Q: How does a small helical protein grip a surface made largely of leucines, valines and aromatic rings, where shape must supply most of the fit? The target is a YbaB/EbfC family nucleoid-associated protein from Candidatus Blackburnbacteria.

Target: MFDKFKQGADTLKAINKLRQIQNQLSKERVTFEENGVKVVLSGDLKIKTLEVDGEEQERVSAVLNKAYEKTQKVVAQKMQEMGGGLQGLLGNLG

Starting 86-residue minibinder: SDEILKKLKEIKDEFEEVVKEILKESGDPEEAIKKFSKAKPKFFAKFIIIIVKNGKFDSEIIEEFIDLFAQLSHFYGMILEKLENQ

A: The binder's second helix lies across the target's strands and neighboring helices, while its third meets helices and loops. All structures and binding changes here come from computation, not laboratory measurement.

Q: Each mutant builds on the best binder so far, the parent. Evaluate I48V+L83W. In the second helix, I48 touches target V39, I47 and L64; in the third, L83 touches target A14.

A: It is predicted to underperform the parent. V48 no longer reaches target V39, and W83 finds no stable partner. Either loss of nonpolar contact could contribute.

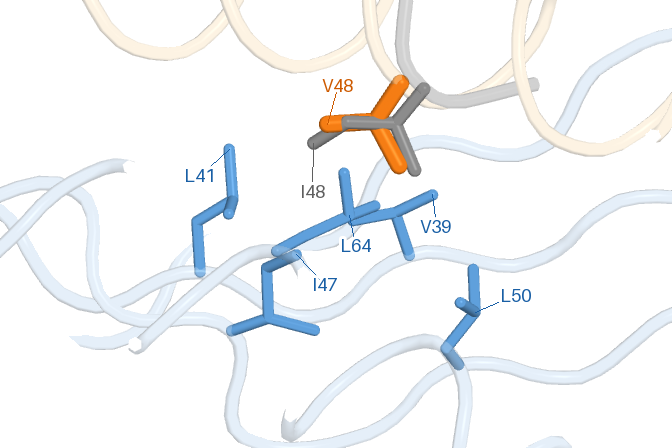
I48->V near target V39, I47 and L64, with the old side chain gray, the new one orange and target residues blue. These views use one predicted model apiece and draw its polar contacts as dashes; only those that persist from model to model count as bonds in the text.

Q: Does A45->N+A70->L+L80->V improve the fit? A45 meets target F32, A70 grazes target V75, and L80 touches target A14, I15 and L90.

A: No, predicted binding worsens. L70 gains target V75 and K78, but V80 trades target L90 for F5. N45 puts an amide against target F32, V39 and L41, probably a costly place for a polar group.

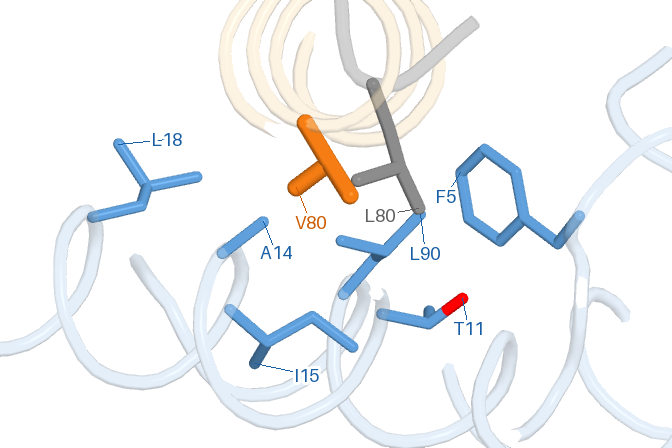
L80->V near target F5, A14, I15 and L90.

Q: Is E30->Q+V52->G an improvement or a regression? E30 forms a salt bridge with target K17, and V52 rests on target L50.

A: A large predicted regression, and the binder shifts position. Q30 only brushes target K17, and G52 scarcely reaches the target's V52. Losing a charge pair and putting flexible glycine in a helix could both hurt.

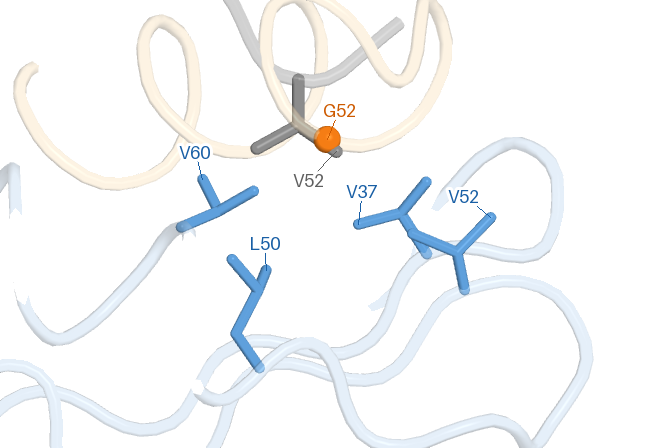
V52->G near target V37, L50 and V52.

Q: Evaluate P41->I+V52->A+F57->L. P41 touches target F32 and L45, V52 target L50, and the loop residue F57 target V60 and L64.

A: It is expected to outperform the parent and takes its place. I41 spreads across target V30, F32, L41 and G43, A52 keeps target L50, and L57 meets target V60 and V63. Replacing proline may steady the helix while covering more nonpolar surface, though no single mutation can be credited.

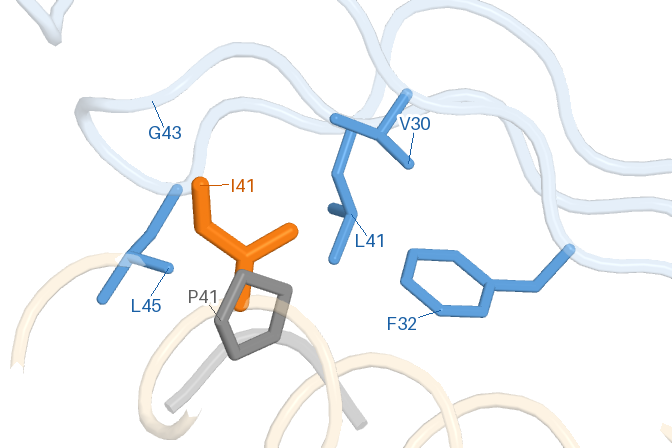
P41->I near target V30, F32, L41 and G43.

Q: Does K42->W+I48->L+K53->F improve the fit? K42 touches target F32, and I48 now meets target L41, I47, L50 and L64. K53 lies against target V37 and hydrogen-bonds to the backbone of N35.

A: No, predicted binding worsens sharply. W42 stays on target F32. L48 gains target V39 but loses L50 and L64, while F53 cannot make the hydrogen bond. Greasier side chains apparently don't compensate.

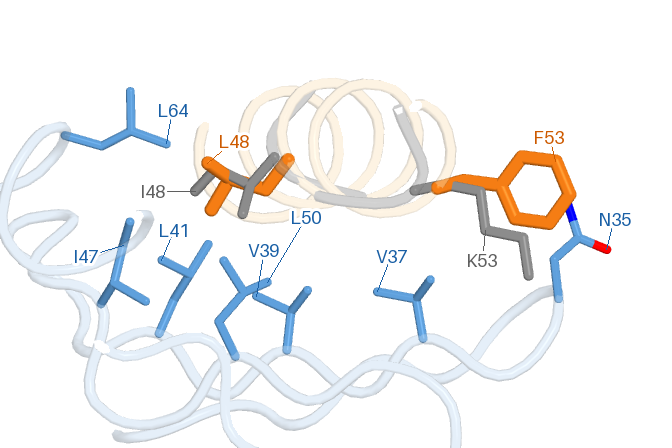
I48->L and K53->F near target N35, V37, L50 and L64.

Q: Is F44->P+I48->L+F69->Y an improvement or a regression? F44 touches target L45, I48 sits in that same nonpolar cluster, and F69 lies along target Y68, T71, Q72 and V75.

A: A large regression in the prediction. P44 makes only glancing contact, L48 again loses target L50 and L64, and Y69 moves to target L45 and Y68. Proline probably also disturbs the helix.

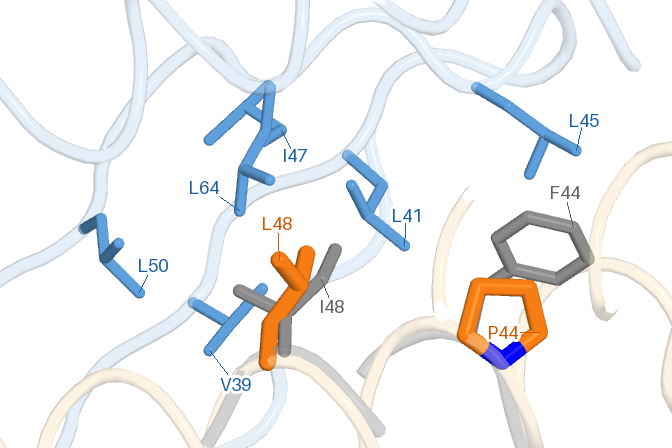
I48->L and F44->P near target L41, L45, L50 and L64.

Q: Evaluate K42->E+E84->A. K42 touches target F32, and E84, near the binder's end, hydrogen-bonds to target T11.

A: It is predicted to match the parent, which stays. E42 still touches target F32, and A84 gives up the hydrogen bond and meets target F5. Neither the positive charge nor that bond seems essential.

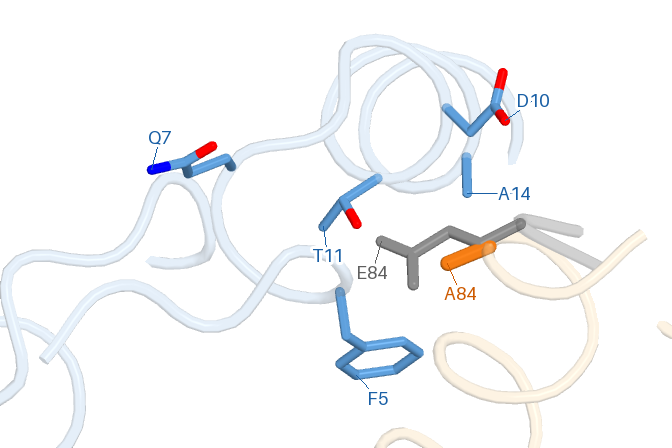
E84->A near target F5 and T11.

Q: Does K42->D+A45->F improve the fit? Both original residues touch target F32.

A: No, modelled binding worsens. D42 loses steady contact. F45 covers target V30, T31, F32, V39 and L41, but binder I41 loses target F32, L41 and G43. The ring seems to crowd out its neighbor.

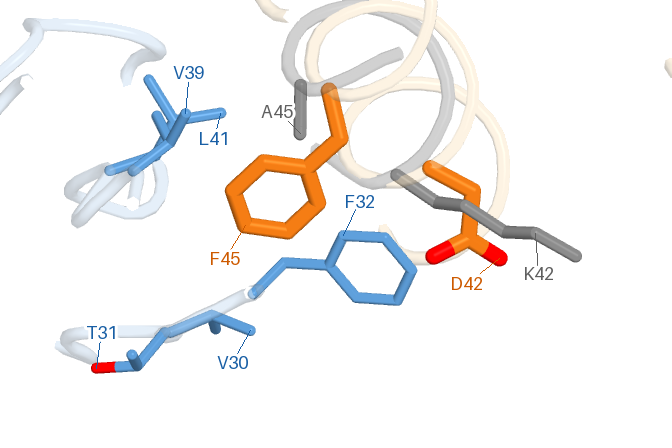
A45->F and K42->D near target V30, F32 and L41.

Q: Is E81->D+L83->I+E84->Q an improvement or a regression? E81 has no lasting partner, L83 touches target A14, and E84 bonds to target T11.

A: Neither; predicted binding is on par, and the parent stays. D81 remains unengaged, I83 adds target L18, and Q84 keeps the bond, as expected of conservative swaps. Binder E30's salt bridge disappears without evident cost.

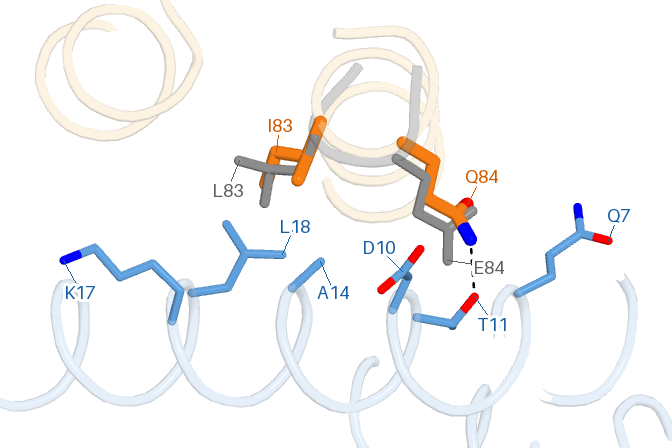
E84->Q and L83->I near target T11, A14 and L18.

Q: Evaluate I41->H+F65->M+E84->D. I41 touches target V30, F32, L41 and G43, F65 in the third helix touches target L64, and E84 bonds to target T11.

A: It probably underperforms the parent, by the prediction. H41 loses target G43 and brings a polar ring into greasy surroundings, a plausible penalty. M65 adds target A67, while the shorter D84 hardly reaches target T11.

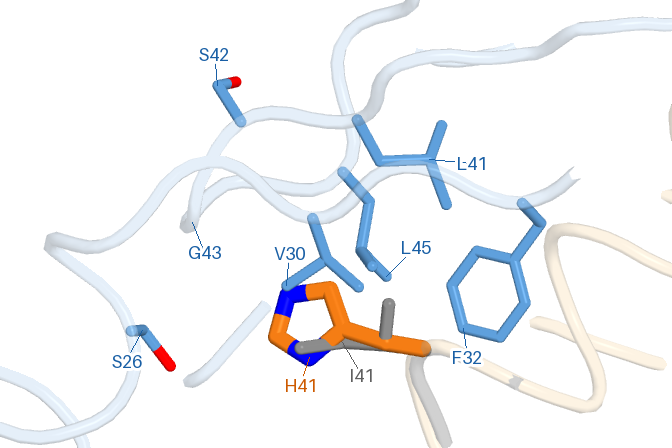
I41->H near target V30, F32, L41 and G43.

Q: Does F44->T+F69->V improve the fit? F44 touches target L45, and F69 spans target Y68, T71, Q72 and V75.

A: Yes, predicted binding improves, and this becomes the parent. T44 meets target L41 and L45, while V69 keeps only target Y68 and T71. Elsewhere, binder P29, S37 and F65 gain target L18, L25 and A67, respectively, though some other contacts go. Removing the rings may let the helices settle more comfortably; the two contributions are not separated.

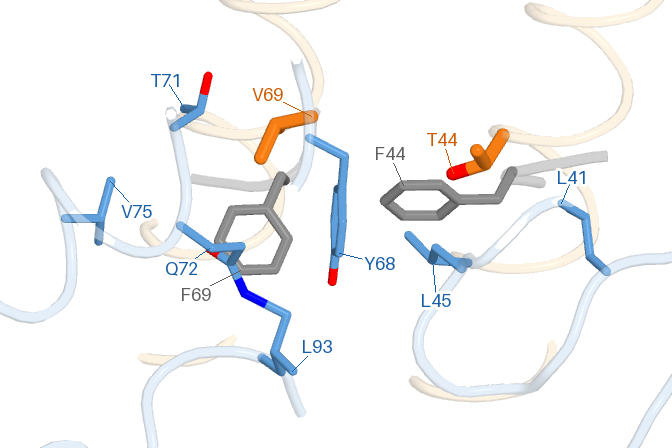
F69->V and F44->T near target L41, L45, Y68 and T71.

Q: Is I41->L+L80->I an improvement or a regression? I41 covers target V30, F32, L41 and G43, and L80 now touches target L86, Q87 and L90.

A: Neither; it is expected to perform on par and is not kept. L41 of the binder exchanges target V30 for L45, and I80 retains target L86 and Q87. Both swaps preserve size and nonpolar character, which probably suffices.

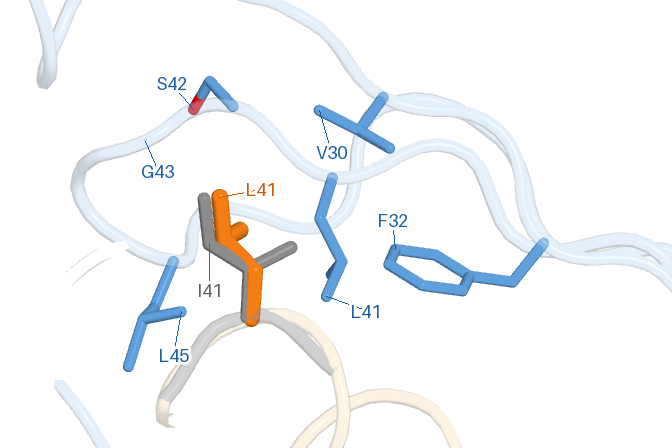
I41->L near target V30, F32, G43 and L45.

Q: Evaluate E30->F+I41->M+A52->L. E30 pairs with target K17 and touches I21, I41 occupies the patch around target F32, and A52 touches target L50.

A: It is predicted to underperform the parent. F30 replaces the salt bridge with contacts to target K17, L18 and I21, and M41 loses target F32 and L41. L52 adds target V37, V52 and V60, but its bulk may hold the helix away, since binder I48 also loses target L41.

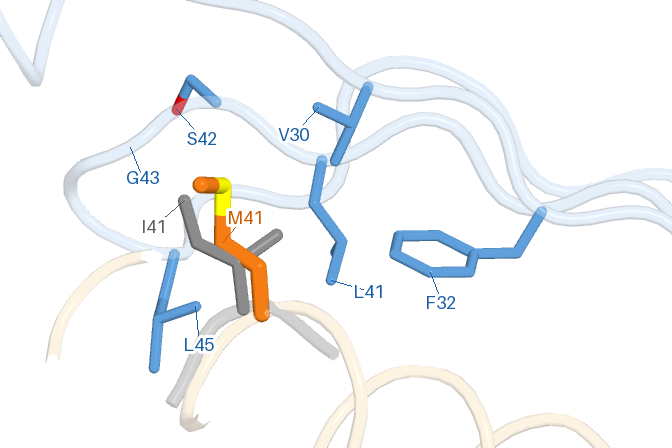
I41->M near target V30, F32, L41 and G43.

Q: Does E30->Y+I41->F+L80->F improve the fit? The originals meet target K17 and I21, the F32 patch, and L86, Q87 and L90, respectively.

A: No, computed binding worsens. Y30 lies against target K17, L18 and I21 without a salt bridge. F41 gains target S42 and L45 but loses F32, and F80 trades target Q87 for L18. Rigid rings may fit these spots less well than the original chains.

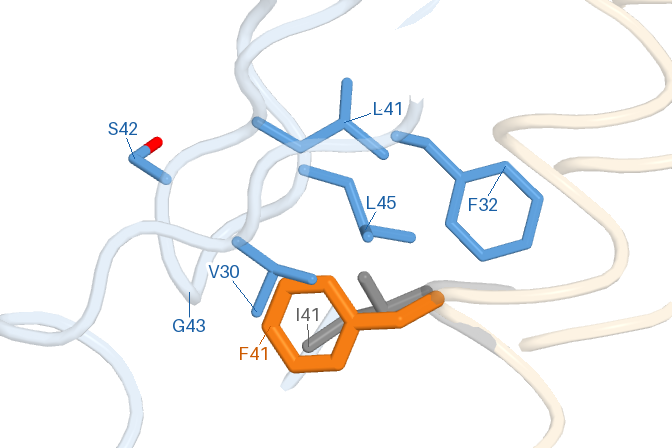
I41->F near target V30, F32, S42 and L45.

Q: Is K42->Y+Y76->W an improvement or a regression? K42 touches target F32. Y76 hydrogen-bonds to target Q22 and lies along the loop at N92, L93 and G94.

A: Neither; the prediction is on par, so the parent stays. Y42 merely skims target F32. W76 touches target G91 and L93 and bonds to the backbone of L90, perhaps exchanging one adequate arrangement for another.

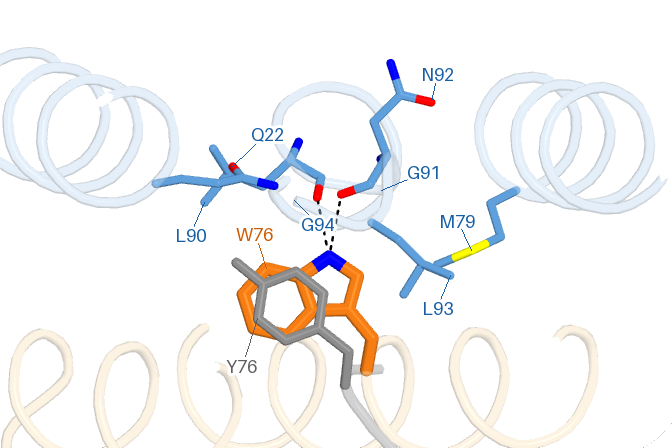
Y76->W near target Q22, L90, G91 and L93.

Q: Evaluate K53->Y+F65->L+L80->R. K53 bonds to the backbone of target N35 and touches V37, F65 covers target L64, A67 and Y68, and L80 meets target L86, Q87 and L90.

A: It is predicted to fall far below the parent. Y53 keeps target V37 but not the bond, L65 keeps only target A67, and charged R80 has no settled partner. The losses probably add up.

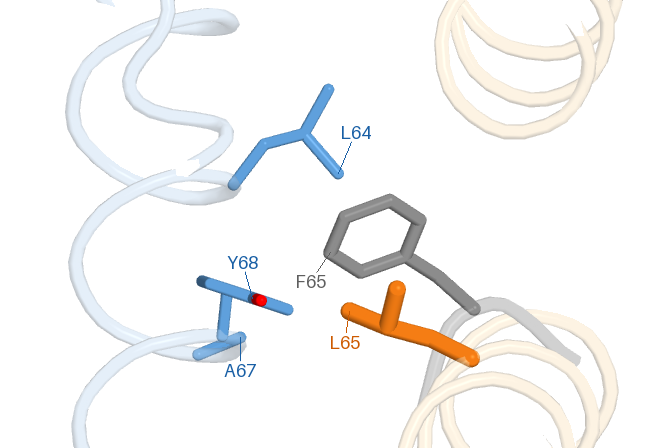
F65->L near target L64, A67 and Y68.

Q: Does I41->M+A52->W improve the fit? I41 touches target V30, F32, L41 and G43, and A52 touches target L50.

A: No, predicted binding worsens greatly. M41 again loses target F32 and L41. W52 leaves target L50 for V37, V52, Q57 and V60, and binder K53 loses its hold on target N35 and V37. The indole is probably too large here.

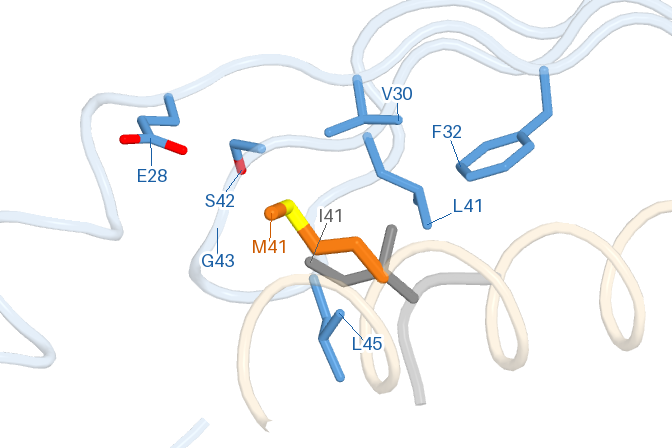
I41->M near target V30, F32, L41 and G43.

Q: Which design comes out best overall?

A: The one carrying P41->I+F44->T+V52->A+F57->L+F69->V. It is predicted to bind better than the start, with a confidently modelled interface.

Final binder: SDEILKKLKEIKDEFEEVVKEILKESGDPEEAIKKFSKAKIKFTAKFIIIIAKNGKLDSEIIEEFIDLVAQLSHFYGMILEKLENQ

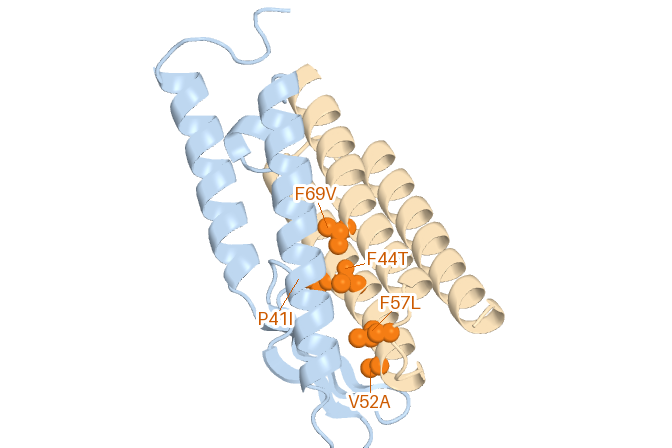
The final complex, with the target pale blue, the binder pale orange and side chains that differ from the start as orange spheres.

Q: What does this target want from a binder?

A: The predictions favor a closely fitted nonpolar face, though the mutations came in groups, so each preference is an inference. On the binder's second helix, that means isoleucine or leucine at 41 against target F32 and L41, isoleucine at 48 reaching target L50 and L64, and small residues at 44, 45 and 52, namely threonine, alanine and alanine. Beyond it, they favor L57 by target V60, F65 and a compact V69 along the helix bearing target Y68, and leucine or isoleucine at 80.

Among polar residues, K53 and its bond to the target backbone look worth keeping, as less certainly does E30 opposite target K17. Binder positions 42, 76, 83 and 84 tolerate some substitutions. The predictions argue against proline at 44, glycine at 52, bulk at 45 or 52, rings at 41 or 53, and arginine at 80. A side chain that touches more of the target may still cost its neighbors their fit.